Scientist: The target is a LuxR family transcriptional regulator from Pseudomonadota, possibly just one domain: MLSFADSTNPLVHDDVYALWDRLAEFSAGDGDVALSHLLTTLCAMVEAQNALWAVVVRLPSLAPKDPLFGWRPRLVRLLNPVPAMVASVQEQYDTLWSGHVDSSHVVAASGNEPFCANLLFEAMPAEWFEGEHYRRHYLEVGHGDSIQVRCSLNDDVRIHLFVFRDVRAPRFSAPDLERLGFV

The starting binder is a nanobody, numbered sequentially along its chain: QVQLVESGGGLAKPGGSLRLSCVATGTSFKFSLMGWYRQAPGKDRELVAEIISSGISNYADSVKGRFTISRDDAKNAVYLQMSDLKSEDTAVYYCNIEKMIVTDTYGRIFGYWGQGTRVTVSS

This is the structural model for those sequences.
């Protein structure tokens, strides 16, 4: 369910909302070329160089004690899957089952808003960027920054999207969120 | 090559106990979802219990309080302690493990199943 109750520029917001609607309808079996095109289009809108799209499912019986509130990815698509990114994503998903998750994973899973976005440098405290997770899963992959978008399809299924900028690129900022349809 | 081998099934009386074991070879199942399913004659396969690496577990309502799932990652094994057995627990019990494998383009969940071990509860 996408909720954009307040569009401030109907022509621009209508176009981006149509893109979000199409992304919410995709699964891995429906059209890899079309999904790649939509992800490339979203990256172009915010001058990002890579993306990760995921179907995330809730295991409600785990939620009371689970640091991720029961949310776990079931399917992930990597736009530009360089070997360092493939290794990073495998390592991160292995740790999601351990109970020793990174605080960025908790932030990505947190909340019940049906459609929201987070800027990495606003969502994480300054000391996080000096830690092992940022070094290993961002810098070593070649990514300096990300926007995380979450779109609820129902109470038990979400789409997560990350768009990434290269380590030397400027940080994402509020105008980038506005281009993606967030206020 | 991944292989799951179940053991510990057999004949039990109502009120009795059995302990099922499942040992995996060919990969490490650390950082995975492991579970027990069962299929009674003429019925669909159903979840009995599942457990993640941290020990958080889930049970079907019909077995809560009677069955306990546990795992030993060092032995690459998962267990189901069944107590207070009832005739409706009669089924073939299957071990299952789910693991995300990330390739070049996609990360997908892959599931692995054992051959099953039969449990019969009869007076």

Where do they meet?

Colleague: The binder's CDR3 runs along the target strand R72 to L78 and reaches the helix carrying V86 to W97. CDR1 and CDR2 gather around target W97, with CDR2 extending toward S61, L62 and K65. All structures and binding changes here are computed predictions, not laboratory measurements.

Scientist: Binder M100, in CDR3, lies against target P73, R74, V76 and Y93, with a backbone hydrogen bond to Q90. Is M100F predicted to improve on the start?

Colleague: No, it is roughly equal, so methionine stays. Phenylalanine keeps the same partners, and binder I109 gains a backbone bond to target R74. This patch seems to accept either hydrophobic side chain.

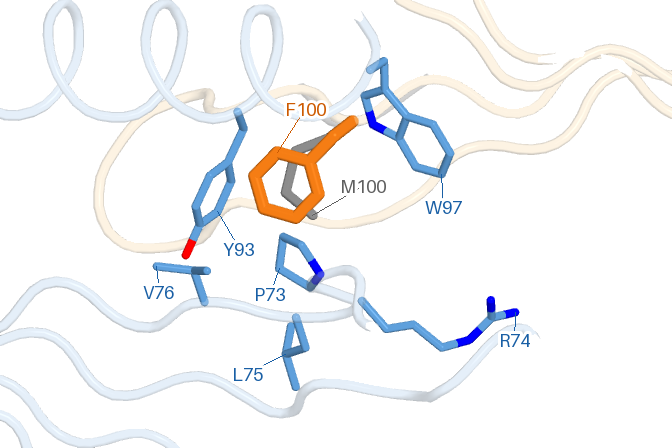
M100F beside target P73, R74, V76 and Y93, with the old side chain gray, the new one orange and the target blue. These views use one predicted model apiece and draw its polar contacts as dashes; the text goes by what most predictions agree on, which may be fewer bonds.

Scientist: In CDR2, binder S53 bonds backbone to backbone with target W97. Would S53R tighten or loosen the predicted grip?

Colleague: Tighten it, making this mutant the current lead. Arginine keeps that bond, rests against W97 and S98, and hydrogen-bonds to the D94 backbone. Binder S32 and S54 also engage W97, and binder K99 forms a salt bridge with D94. The long side chain probably helps settle the loops around this helix end.

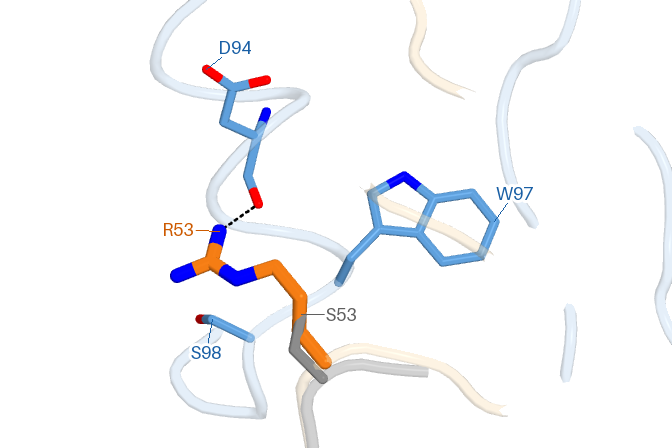
S53R with target D94, W97 and S98.

Scientist: Binder S54 now has that backbone bond to W97 and touches target S98. Is S54R expected to be a better binder than the current lead?

Colleague: No, a far poorer one. The new arginine finds no lasting partner, and binder R53 loses its hydrogen bonds to D94 and W97. A large residue here may displace the loop.

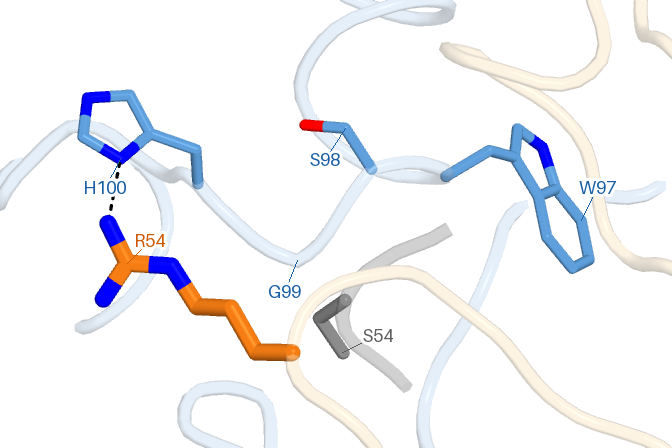
S54R near target W97, S98, G99 and H100.

Scientist: Binder I109, in CDR3, leans on target R74. Is I109D modelled as tighter or looser?

Colleague: Much looser, with no reliable placement on the target. Aspartate beside arginine sounds attractive, but isoleucine may be covering the nonpolar part of R74, which a short, charged group would do badly.

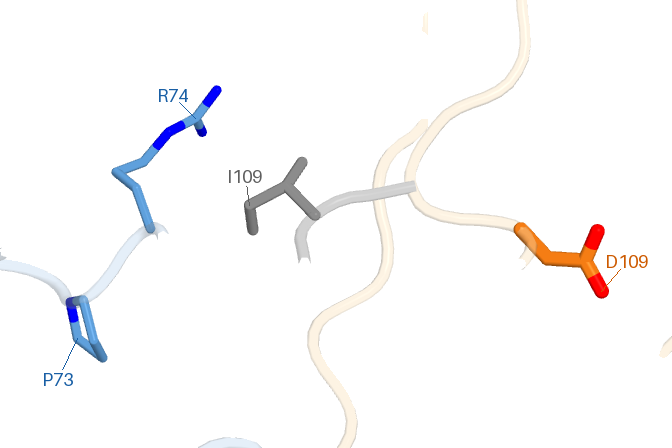
I109D overlaid on the earlier pose, beside target P73 and R74.

Scientist: Binder R53 contacts target D94, W97 and S98. Does R53F come out as an improvement?

Colleague: No, a predicted step backward. Phenylalanine touches only S98, and the S32, S54 and K99 contacts that arrived with arginine disappear. Bulk alone seems insufficient; arginine's flexibility and hydrogen bonding probably matter.

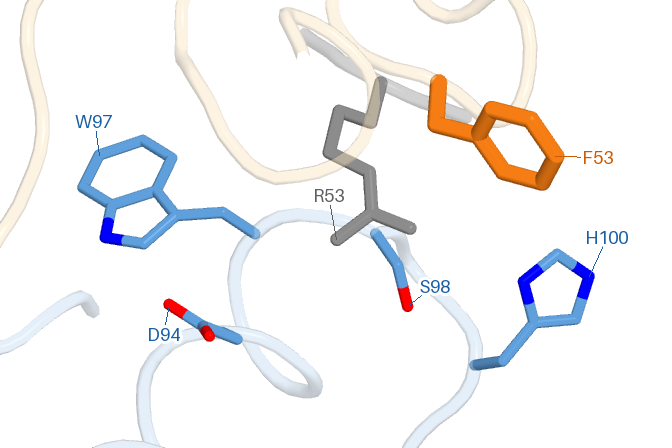
R53F with target D94, W97, S98 and H100.

Scientist: Binder L33, in CDR1, only grazes target W97. What would L33G do to the predicted grip?

Colleague: Loosen it greatly, leaving no dependable pose. So light a contact hardly explains that. Leucine may support the binder's own loops, while glycine leaves a cavity and a floppier backbone.

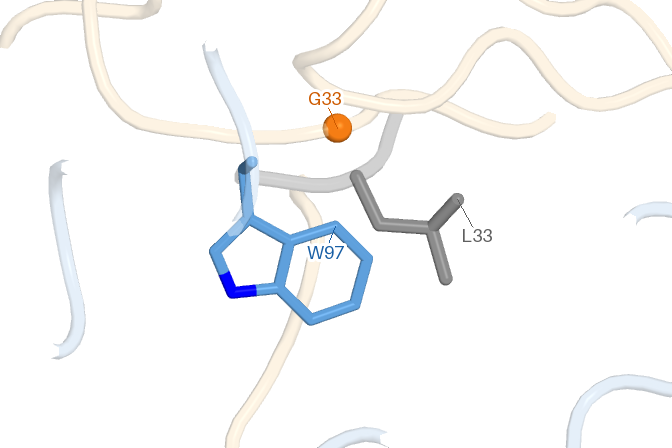
L33G overlaid on the earlier pose, near target W97.

Scientist: Take binder S54 again, against target W97 and S98. Is S54D a better binder in the model?

Colleague: No, a poorer one. Aspartate makes no persistent contact, and R53 again loses its hydrogen bonds to D94 and W97. Since both charges hurt, the turn probably suits a small, neutral residue.

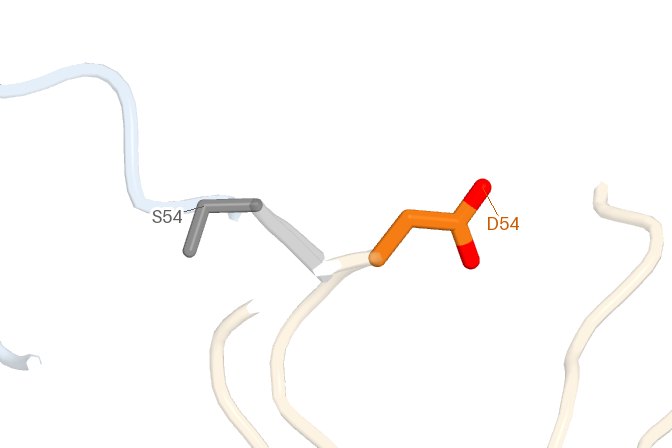
S54D with the earlier binder overlaid on the new pose, and no target residue near enough to draw.

Scientist: Binder S32, in CDR1, sits against target W97. Should we expect S32F to bind more tightly or more loosely?

Colleague: The prediction is far looser. The ring finds no stable contact, and binder R53 lets go of W97 and the D94 backbone. There is probably too little room for it beside the tryptophan.

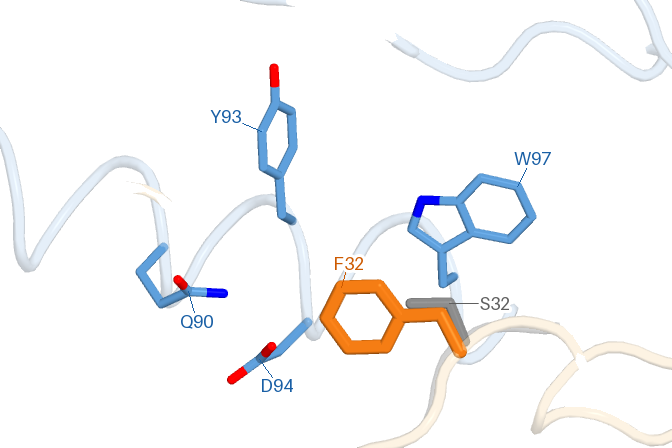
S32F with target Q90, Y93, D94 and W97.

Scientist: Binder Y106, in CDR3, hydrogen-bonds to target D32 and touches L75 and R77. Is Y106I a predicted improvement?

Colleague: No, about level, so tyrosine stays. Isoleucine keeps only L75, which binder R108 releases, while binder T105 picks up target P81. The bond to D32 appears dispensable.

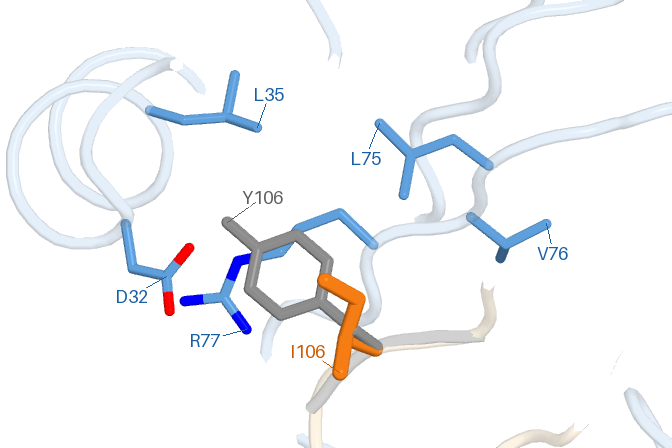
Y106I with target D32, L35, L75, V76 and R77.

Scientist: Binder K99, in CDR3, has its salt bridge to target D94. Would K99H strengthen or weaken the modelled hold?

Colleague: Weaken it sharply; the mutant has no convincing pose. Histidine is mostly neutral and brings a rigid ring, so charge or shape could be responsible. This mutant alone cannot separate them.

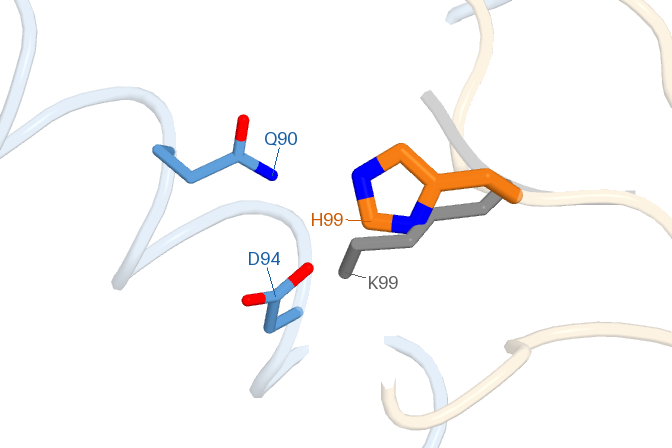
K99H overlaid on the earlier pose, near target Q90 and D94.

Scientist: Binder S57, in CDR2, brushes target L62 and K65, and binder G107, in CDR3, pairs its backbone with target V76. Is S57M/G107F expected to be the better binder?

Colleague: No, it is poorer. Methionine has no regular partner. Phenylalanine keeps the backbone bond and reaches V76, L78, V86, V89 and Q90, but binder M100 loses P73 and R74, and the K99 salt bridge goes. The ring may crowd CDR3, though either substitution could contribute.

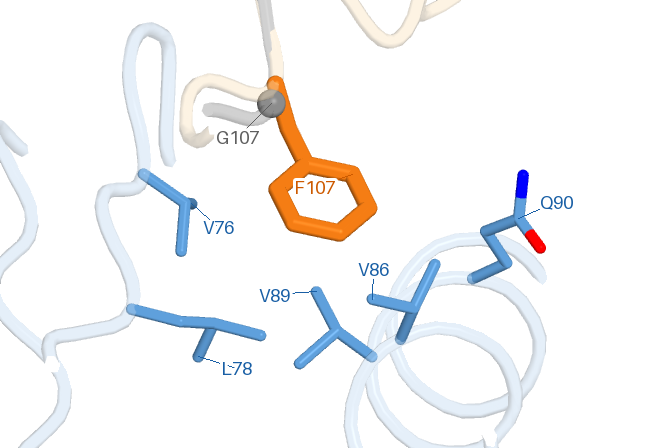
G107F in the double mutant, with target V76, L78, V86, V89 and Q90.

Scientist: Binder R53 holds target D94, W97 and S98, while M100 lies across P73 to V76 and Y93. Is R53F/M100K tighter or looser by prediction?

Colleague: Far looser, without a trustworthy pose. R53F already hurts alone. Lysine plausibly adds to the damage by putting positive charge in a hydrophobic patch beside R74, but it is not tested separately.

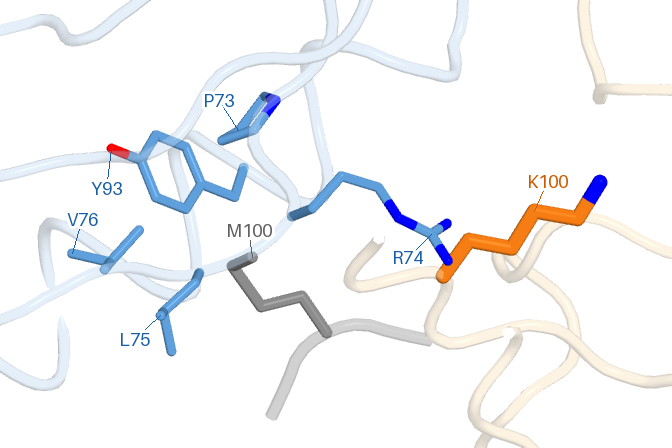
M100K in the double mutant, overlaid on the earlier pose beside target P73 to V76 and Y93.

Scientist: What about G107F alone, where binder glycine offers just its backbone bond to target V76? Is that predicted to improve on the current lead?

Colleague: No, it is a step back. The ring meets V76, L78, V86 and V89, but binder M100 loses P73, and R53 and K99 lose their bonds to D94. So the ring is harmful without S57M, probably because fitting it disturbs contacts elsewhere.

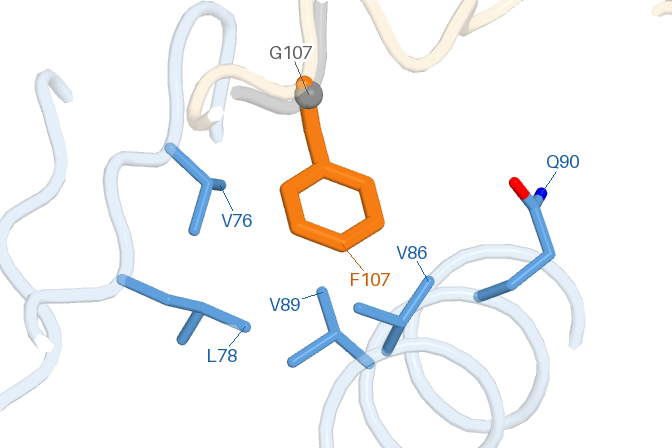
G107F with target V76, L78, V86, V89 and Q90.

Scientist: Binder T105, in CDR3, touches target R77 and pairs its backbone with L78, much as G107 pairs with V76. Would T105V/G107L tighten or loosen the computed grip?

Colleague: Loosen it. Both backbone bonds survive, valine adds P81, and leucine meets V76, L78, V89 and Q90. However, binder S32 and R53 no longer rest against W97. That fits bulk at 107 carrying a cost, although valine's share is unknown.

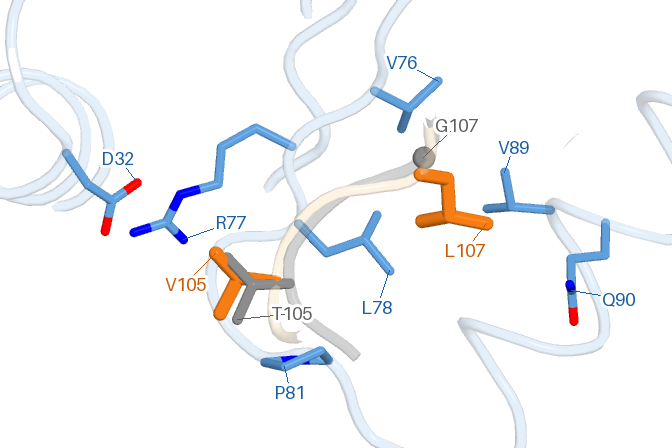
T105V/G107L with target V76, R77, L78, P81, V89 and Q90.

Scientist: Binder R108, in CDR3, rests on target L75. Does R108P make a better binder in the prediction?

Colleague: No, a much poorer one. The pose shifts, proline has no steady partner, and binder M100 and T105 lose contacts along the target strand. Proline restricts the backbone and lacks an amide hydrogen, so it likely distorts this extended stretch.

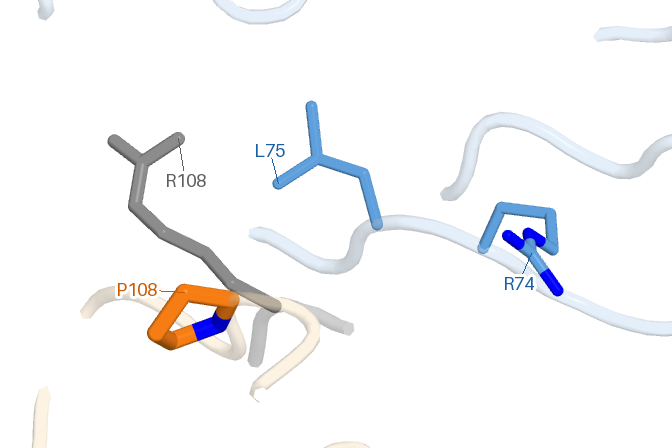
R108P beside target R74 and L75.

Scientist: Binder S54 meets target W97 and S98, and I109 meets R74. Is S54P/I109E modelled as tighter or looser?

Colleague: Much looser, and no credible pose emerges. Proline may strain the CDR2 turn, and glutamate repeats the negative charge that fares badly at 109. Either could be enough.

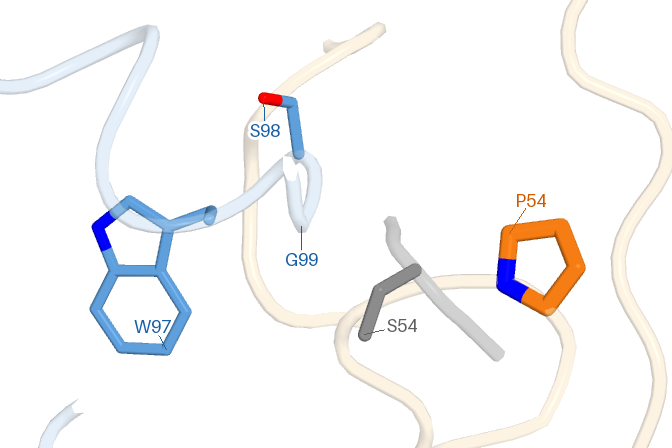
S54P in the double mutant, overlaid on the earlier pose near target W97, S98 and G99.

Scientist: Binder N58, in CDR2, hydrogen-bonds to target S61, and T105 lies along R77 and L78. Is N58G/T105E a predicted improvement?

Colleague: Yes, and it becomes the current lead. Glycine only skims S61 and L62, while binder E50 now reaches L62. Glutamate keeps the L78 backbone bond and touches R77 and P81, despite lying near the like-charged target D32. Glycine may make room for E50, and glutamate may suit the positive R77, but neither can be credited alone.

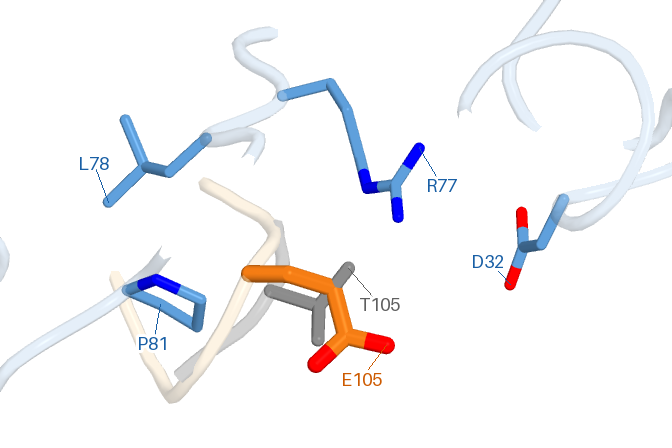
T105E in the double mutant, with target D32, R77, L78 and P81.

Scientist: In this new lead, binder K99 still forms a salt bridge with target D94. Would K99T tighten or loosen the predicted grip?

Colleague: Tighten it, so it is carried forward. Threonine makes only faint contact with Y93 and D94, which does not explain the gain. The salt bridge appears unnecessary here. Perhaps a compact, branched residue supports the loop where histidine's ring cannot, though the two mutants have different backgrounds.

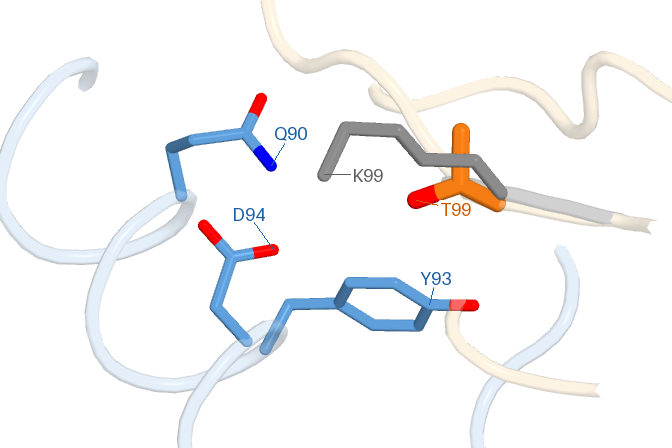
K99T with target Q90, Y93 and D94.

Scientist: Which design is best overall?

Colleague: S53R/N58G/K99T/T105E, predicted to bind far better than the start, with a confidently modelled interface. Its sequence is: QVQLVESGGGLAKPGGSLRLSCVATGTSFKFSLMGWYRQAPGKDRELVAEIIRSGISGYADSVKGRFTISRDDAKNAVYLQMSDLKSEDTAVYYCNIETMIVTDEYGRIFGYWGQGTRVTVSS

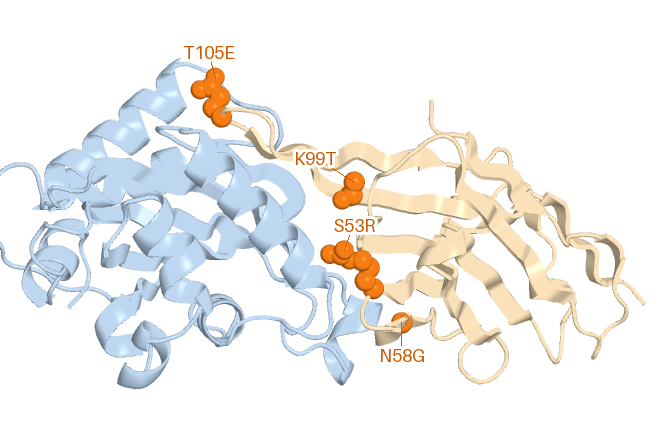
The final complex, with the target pale blue, the binder pale orange and the changed side chains as orange spheres.

Scientist: So what does this target want from a binder?

Colleague: The predictions favor two anchors. One is CDR3 along the target strand, with binder E105 and G107 pairing their backbones with L78 and V76, and binder E98 forming a salt bridge with R74. Hydrophobic residues belong around it: methionine or phenylalanine at 100, isoleucine at 109, and V102 against the target helix. Position 106 accepts tyrosine or isoleucine.

The other anchor surrounds target W97, where the predictions favor binder arginine at 53, small serines at 32 and 54, and leucine at 33. They also favor threonine at 99, and G58 together with E105.

They argue against bulk at binder 32 and 107, charge at 54, negative charge at 109, glycine at 33, phenylalanine at 53, histidine at 99 and proline at 108. Extra contacts at one anchor tend not to help when they cost contacts at the other.